Designing a minibinder against UPF0102 protein DHU75_00955

The target is UPF0102 protein DHU75_00955, from Bacteroidales.

Target sequence: MIDKRQFVGKKGENAACDYLIKQGHDILFRNWRASHREIDIISIKDGILHIVEVKSKTAPIMVEPIFNVNKSKQKNLEMAAKSFLNSKARYKLPQDLEVVFDVISVIFENDNMHIEYYPQAYIPTYV

Starting binder sequence: MEIPERLRLDPDDFTDSPESSEPFFAVLYAAGQDGVITREEAQAFKDELDEVADDAEGAKALYRRYEERAAQ

Here is the predicted structure of the unmutated complex.
Amino acid sequence: MIDKRQFVGKKGENAACDYLIKQGHDILFRNWRASHREIDIISIKDGILHIVEVKSKTAPIMVEPIFNVNKSKQKNLEMAAKSFLNSKARYKLPQDLEVVFDVISVIFENDNMHIEYYPQAYIPTYV
Amino acid sequence: MEIPERLRLDPDDFTDSPESSEPFFAVLYAAGQDGVITREEAQAFKDELDEVADDAEGAKALYRRYEERAAQ
Repeated sequence: MIDKRQFVGKKGENAACDYLIKQGHDILFRNWRASHREIDIISIKDGILHIVEVKSKTAPIMVEPIFNVNKSKQKNLEMAAKSFLNSKARYKLPQDLEVVFDVISVIFENDNMHIEYYPQAYIPTYV
Repeated sequence: MEIPERLRLDPDDFTDSPESSEPFFAVLYAAGQDGVITREEAQAFKDELDEVADDAEGAKALYRRYEERAAQ
């Protein structure tokens, strides 16, 4: 029962993964889930763990807010990252990993696809 | 065994629940970083694991292939 999410997510996630790989990331997980929490992509680059949210959109886009940051979704993603860091997979990874939260927007237009990468789009620190 | 303990798993821990394969994804990353298998091979194994993570028998079979390769 995830036909809409599977359609948009699969194409968008494949493109996002390819883009991250070209940027030097190692992809750890796709569609990581624990209980009620989900992370679209988890990757590592240069000792930094990237928690990546993929947003797929189909053109024409009437309005494209530069942000559209849902506080509830941001909090859920932060909770999901904490769940991952407490998982059994964590013990197989390097110890002092820095964690950042990224967004990748995948925009489909006709037969074309455009990717916008927003590293550290969420800044959950005091900054 | 030639494979470091931290890069080994108990194949009997795989179940039909995809979360049982999560340590295997992390092991594949670590094995690629340590050069036990190539990073390209690690990615290929991860792609296959994505297809079988909800199938205990499939995940176990894939792990045995990984273990055999990693021991070379």

All structures and binding effects described here are computed predictions, and none has been measured in an experiment.

1. Is a candidate with P to W at position 23 better than, worse than or tied with the starting binder, our first reference? It is predicted to be worse. P23, in the binder's first helix, rests against target K88, and with tryptophan there the binder has no reliable modelled pose. A large indole ring may fit poorly where the compact proline sits. The reference stays.

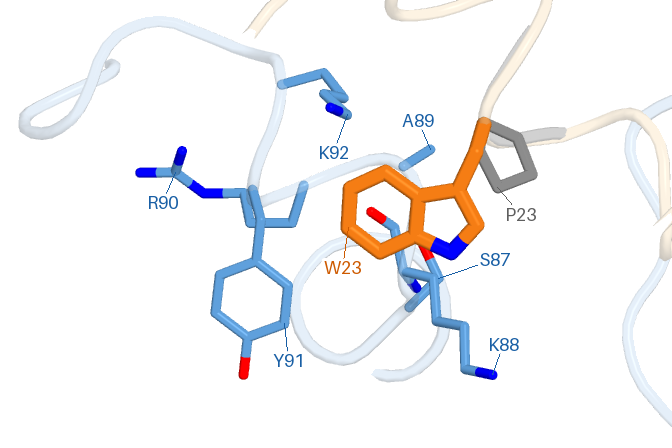
P to W at position 23, overlaid on the reference pose, with the old side chain gray, the new one orange and target residues S87 to K92 blue. Dashes in these pictures mark polar contacts in a single prediction; some don't hold up in repeat predictions, and the text doesn't count them.

2. Does K to I at position 46 bring about stronger binding than the reference? No, predicted binding weakens. From the binder's second helix, K46 donates a hydrogen bond to the backbone of target I27. Isoleucine is shorter and has no side-chain donor, so losing that bond is a likely cause, although the candidate's placement is too uncertain to confirm it. K46 is kept.

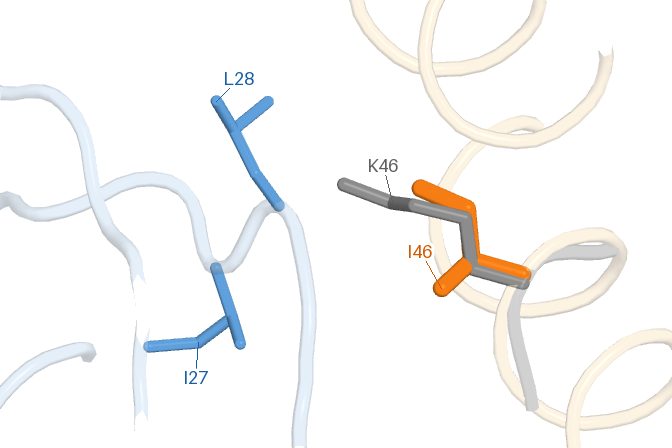
K to I at position 46, laid onto the reference pose beside target I27 and L28.

3. Does F to W at position 25 improve binding to the target? No, it makes modelled binding worse. F25, in the binder's first helix, lies against target F29, pairing two aromatic side chains. Tryptophan is aromatic too, yet the candidate finds no dependable position, which suggests that ring size and shape matter here. The edit is dropped.

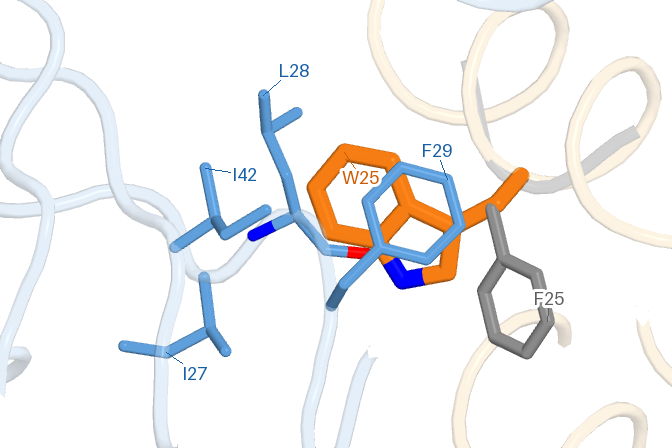
F to W at position 25, overlaid on the reference pose with target I27, L28, F29 and I42.

4. Can you tell whether L to V at position 9 improves or worsens binding? It greatly improves predicted binding, and this candidate becomes the reference. L9, in a binder loop, only grazes target K92, and the smaller valine has no lasting contact with the target. Elsewhere, binder R6 loses its backbone hydrogen bond to target K92, and binder Y29 loses its contact with target L28. These contacts do not explain the gain. One possibility is that the beta-branched valine favors a more suitable loop shape.

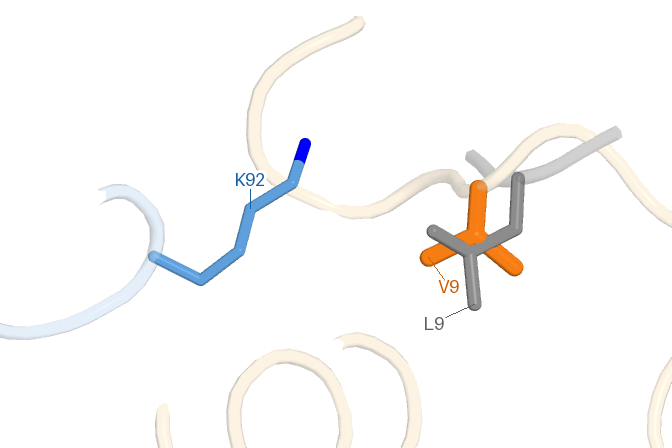
L to V at position 9, shown with target K92.

5. How would you tag the candidate with E to K at position 5: better, worse or tied? Far worse, by prediction. E5, in a binder loop, hydrogen bonds through its backbone to target K92, while the lysine candidate cannot be placed with confidence. Lysine offers the same backbone groups, so the charge reversal is the likelier cause, perhaps by unsettling the loop or reducing its attraction to the positive K92. E5 stays.

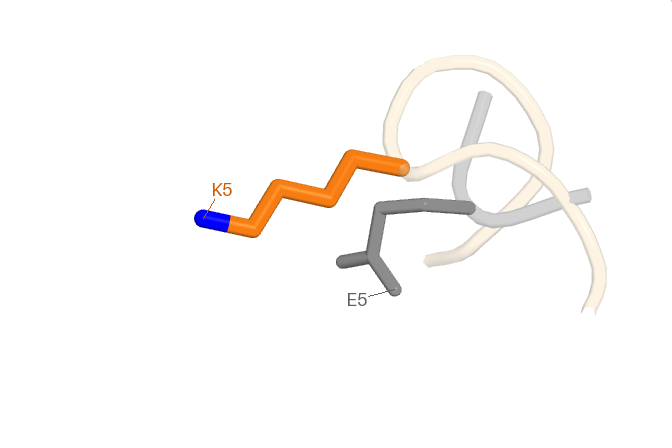
E to K at position 5, with no target residue near enough to be drawn.

6. Does P to Y at position 23 give stronger binding than the reference? No, computed binding weakens sharply. Proline's contact with target K88 gives way to an uncertain arrangement of the whole complex. As with tryptophan, bulk could contribute, but both edits also remove the ring that constrains the binder's backbone at this point in the helix. Proline is retained.

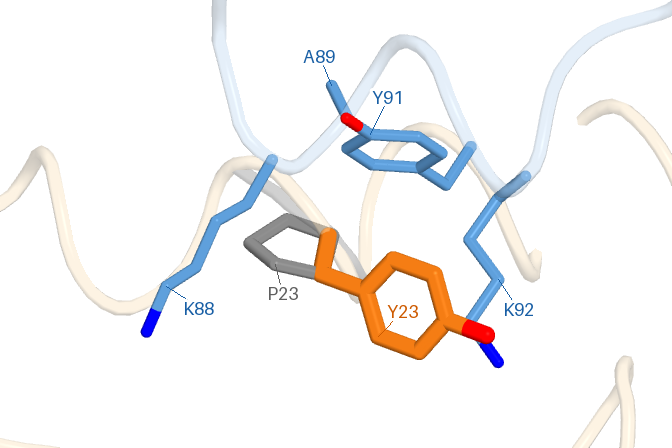
P to Y at position 23, laid onto the reference pose near target K88, A89, Y91 and K92.

7. Does Q to F at position 43 improve binding? No, it is expected to make binding much worse. Q43, in the binder's second helix, does two jobs: it nestles against target I21 and I27, and it hydrogen bonds to the I27 backbone. Phenylalanine might seem suited to two isoleucines, but its rigid ring cannot supply that bond. This may be why no trustworthy pose emerges, and the edit is set aside.

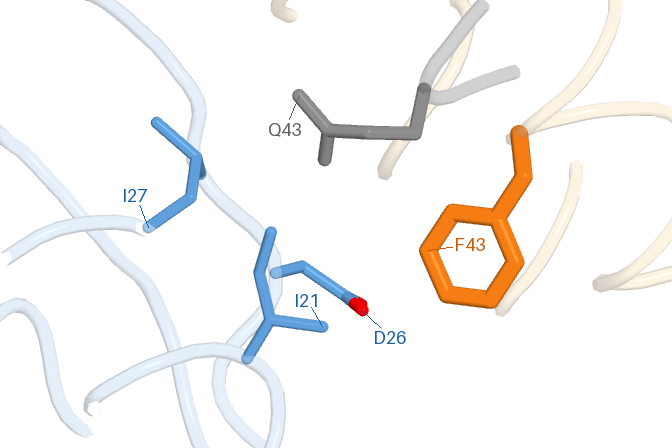
Q to F at position 43, shown with target I21, D26 and I27.

8. Would you say R to E at position 39 improves or worsens binding? It worsens predicted binding by a wide margin. R39, in the binder's second helix, forms a salt bridge with target D26 and a hydrogen bond to the backbone of target G24. Glutamate can replace neither and would bring a negative charge toward D26. Repulsion is plausible, though the candidate's contacts are unresolved. R39 remains.

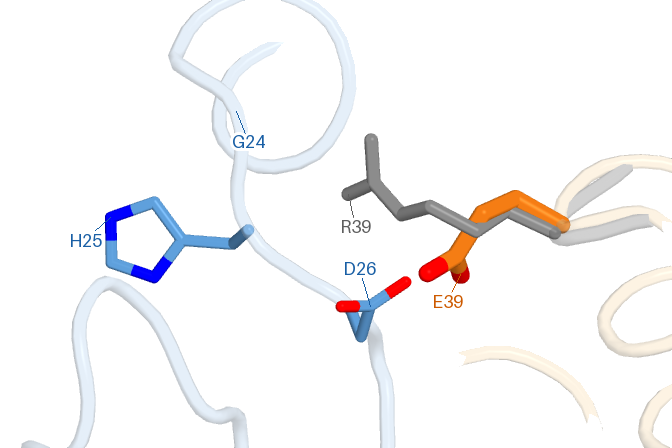
R to E at position 39, overlaid on the reference pose with target G24, H25 and D26.

9. Does the candidate with P to N at position 23 rank as better, worse or a tie? It ranks far worse in the predictions and is not kept. Where proline leans on target K88, asparagine leaves the binder without a well-defined pose. Asparagine is fairly small, so bulk alone cannot account for all three replacements. Losing proline's rigidity or its compact nonpolar surface fits them better.

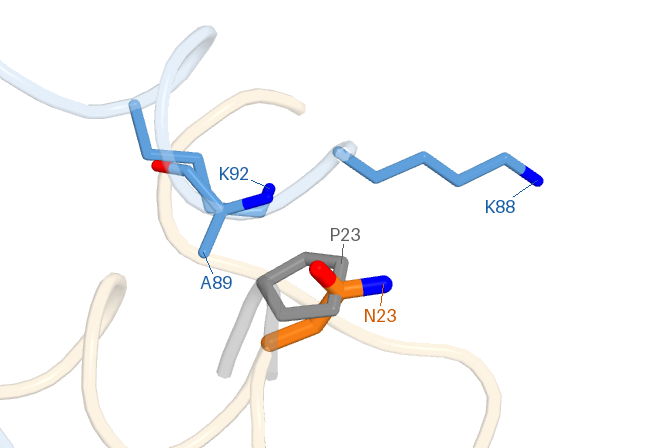
P to N at position 23, shown with target K88, A89 and K92.

10. Does Q to S at position 43 lead to stronger binding than the reference? No, modelled binding weakens. Serine keeps neither glutamine's packing against target I21 and I27 nor its bond to the I27 backbone. Binder Y29 regains its contact with target L28, but two other hydrogen bonds go, from binder Q33 to target D26 and from binder R39 to the backbone of target G24. Together with the phenylalanine result, this suggests that the position needs both reach and a polar tip. Q43 stays.

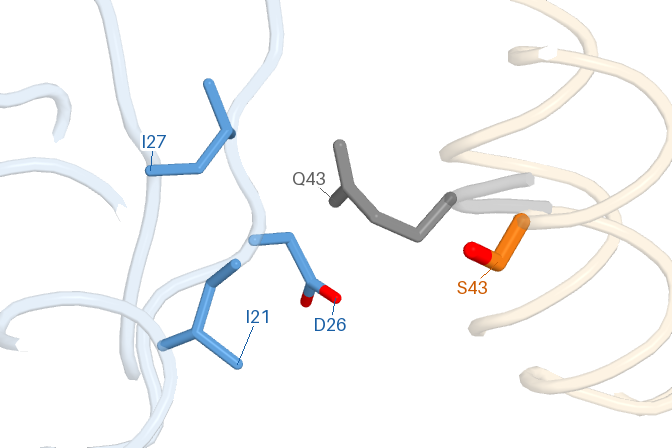
Q to S at position 43, alongside target I21, D26 and I27.

11. Does Q to N at position 33 improve binding to the target? No, computed binding is much worse. Q33, in the binder's first helix, hydrogen bonds to target D26. Asparagine carries the same amide on a chain one carbon shorter and may simply fall short of the aspartate, though there is no credible pose in which to check this. The reference is unchanged.

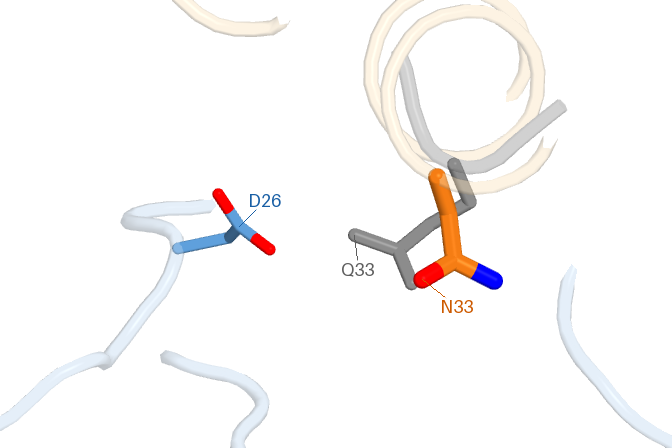
Q to N at position 33, shown with target D26.

12. Can you tell whether F to D at position 25 helps or harms binding? It harms predicted binding severely. The binder ring that meets target F29 becomes a small, charged group that prefers water, and the complex no longer has a clear arrangement. Since tryptophan also fares poorly, this spot seems to suit a nonpolar side chain of about phenylalanine's size. F25 is kept.

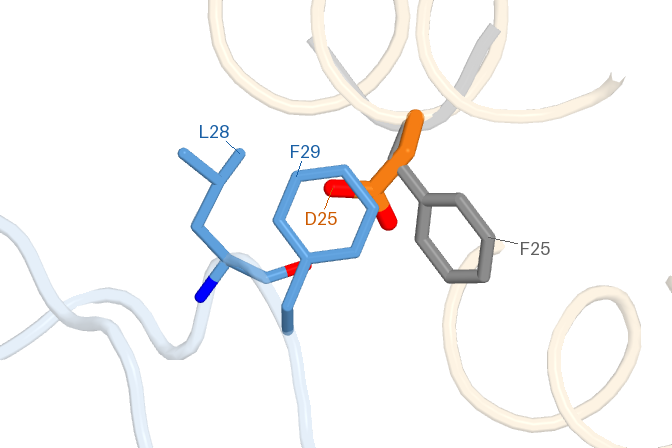
F to D at position 25, laid onto the reference pose beside target L28 and F29.

13. Better, worse or tied: where does the candidate with A to R at position 53 fall? It is predicted to be better, and it becomes the reference, carrying both V9 and R53. A53, in a binder loop, makes no consistent contact with the target, whereas the longer arginine just brushes target F29. That touch may help, but it is too light to explain the gain with any certainty.

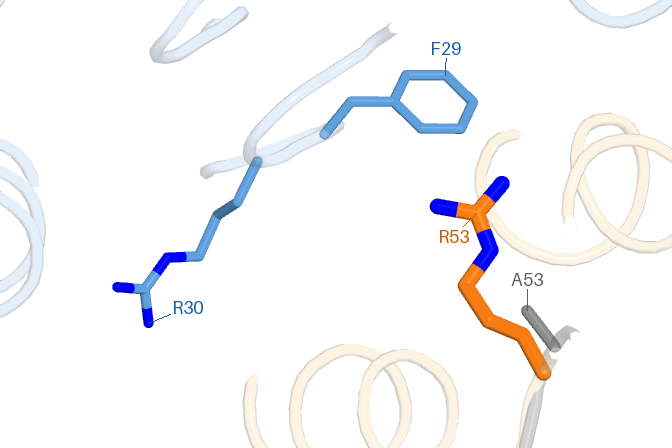
A to R at position 53, shown with target F29 and R30.

14. Does K to A at position 46 bring about stronger binding than the reference? No, predicted binding falls steeply. Alanine's methyl group cannot make lysine's hydrogen bond to the backbone of target I27, and the binder's placement becomes doubtful. A small nonpolar side chain has now lost out, as the larger isoleucine does, which points to a need for lysine's long reach and charged tip. K46 remains.

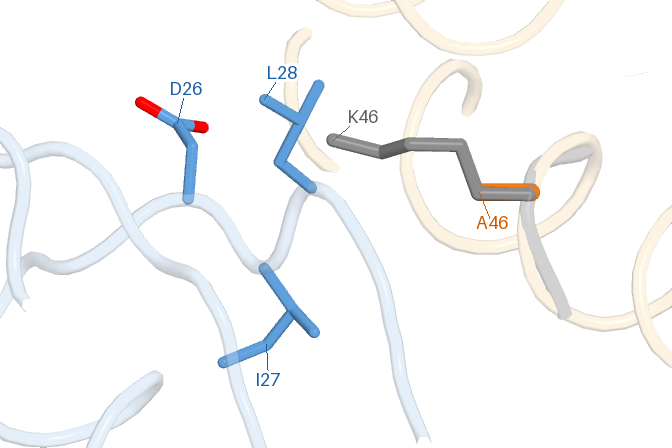
K to A at position 46, overlaid on the reference pose with target D26, I27 and L28.

15. Does R to P at position 39 improve binding? No, it makes modelled binding far worse. The edit removes the side chain that engages target D26 and the G24 backbone, and no convincing complex results. Proline may also distort the binder's second helix, but what it shares with glutamate is the loss of a positive hydrogen-bond donor, the simplest explanation for both outcomes. The edit is dropped.

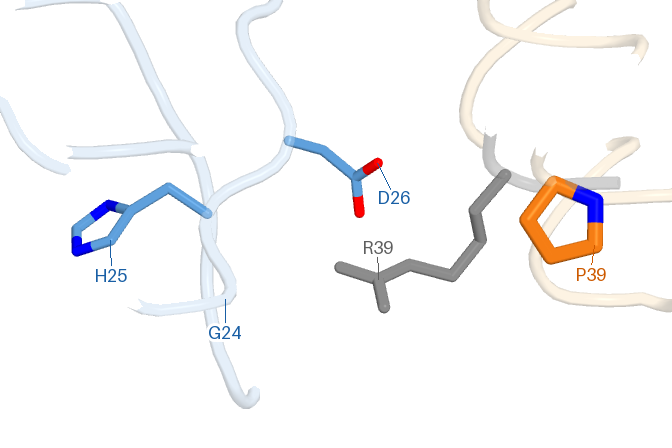
R to P at position 39, shown with target G24, H25 and D26.

16. Would you expect R to P at position 53 to improve or worsen binding? It greatly worsens computed binding. Arginine has only a glancing contact with target F29, yet with proline the binder cannot be positioned reliably. Alanine also lacks a steady contact here and still allows a defined complex, so proline's restriction of the loop backbone may be the larger problem. R53 stays.

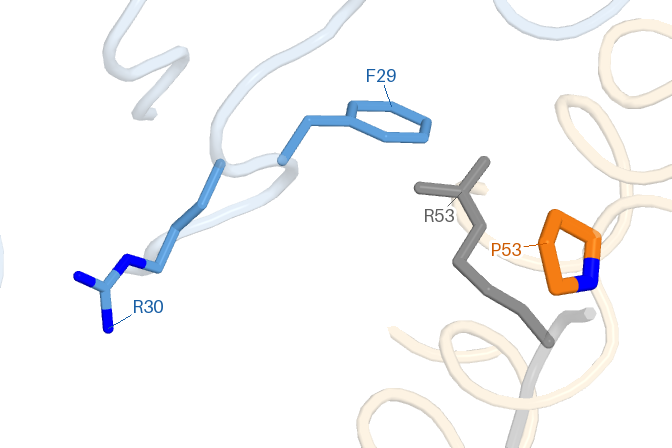
R to P at position 53, alongside target F29 and R30.

17. Is the candidate with R to W at position 8 better, worse or level with the reference? It is predicted to be far worse. R8, in a binder loop, uses its backbone to hydrogen bond with target K92, and the tryptophan candidate's pose is uncertain. A backbone contact does not directly explain a side-chain preference, but swapping a flexible, charged group for a bulky ring could reshape the loop that presents it. R8 is retained.

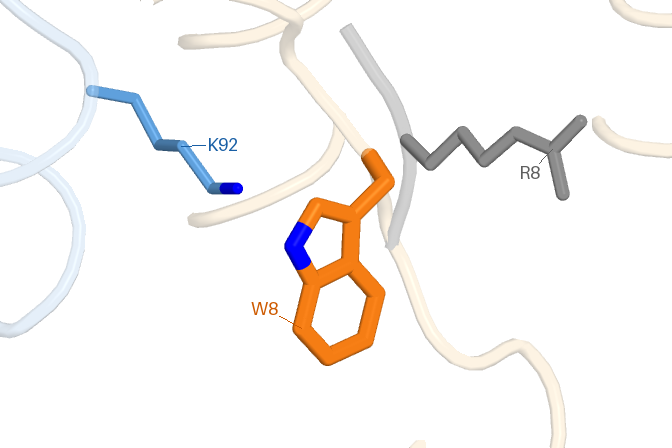
R to W at position 8, laid onto the reference pose near target K92.

18. Does A to L at position 30 produce stronger binding than the reference? Yes, stronger binding is predicted, and the edit is kept. A30, in the binder's first helix, scarcely reaches target K92, while leucine packs against it. Lysine has a long hydrocarbon stem beneath its charge, which can make a good partner for a nonpolar side chain. Binder A26 loses its contact with target A89, but the added packing appears to outweigh that loss.

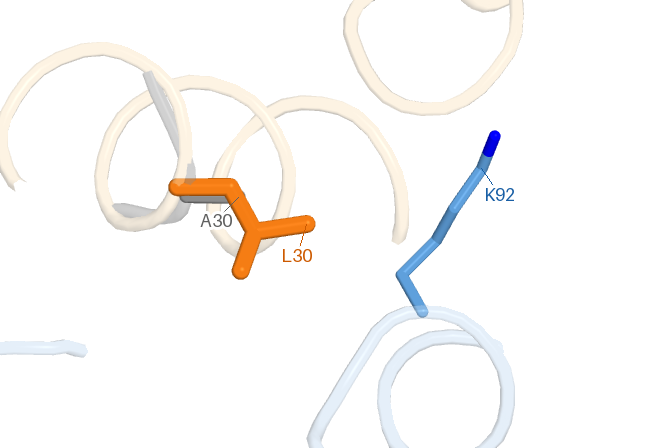
A to L at position 30, shown with target K92.

The best design overall carries three edits: L to V at position 9, A to L at position 30 and A to R at position 53. Its predicted binding is far better than that of the starting binder, and its interface is modelled with confidence.

Final binder sequence: MEIPERLRVDPDDFTDSPESSEPFFAVLYLAGQDGVITREEAQAFKDELDEVRDDAEGAKALYRRYEERAAQ

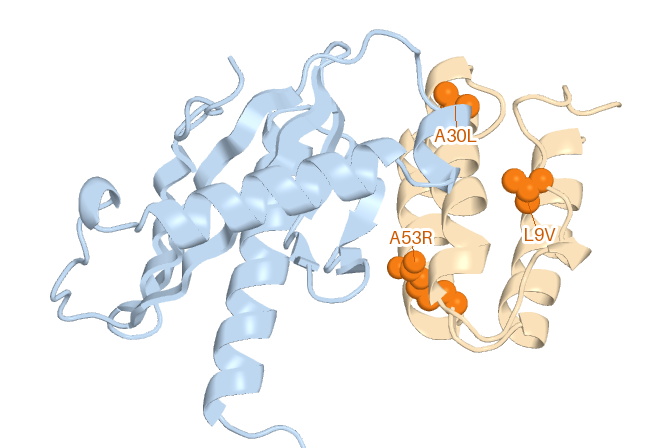
The whole final complex, with the target pale blue, the binder pale orange and the side chains that differ from the start as orange spheres.

So what does this target want from a binder? Along the binder's first helix, the predictions favor closely fitted, mostly nonpolar side chains: proline at 23 against target K88, phenylalanine at 25 against target F29 and leucine at 30 against target K92. Binder E22 also meets target F29 and W32, binder A26 and V27 lie against target K92, and binder Y29 rests on target D26, I44 and L93, although no candidate tests these positions.

Around target G24 to I27, the predictions favor long hydrogen-bond donors. Binder R39 pairs with target D26 and bonds to the G24 backbone, while binder Q43 and K46 bond to the backbone of target I27. Glutamine is also preferred to asparagine at binder position 33, even though its bond to target D26 is not among the final design's main contacts.

In the binder's loops, the predictions favor V9 and R53, despite little or no direct contact, along with keeping E5 and R8, the latter bonding through its backbone to target K92. They argue against replacing P23, putting tryptophan at 8 or 25 or aspartate at 25, reversing the charge at 5 or 39, introducing proline at 39 or 53, and exchanging the long polar side chains at 43 and 46 for short or nonpolar ones.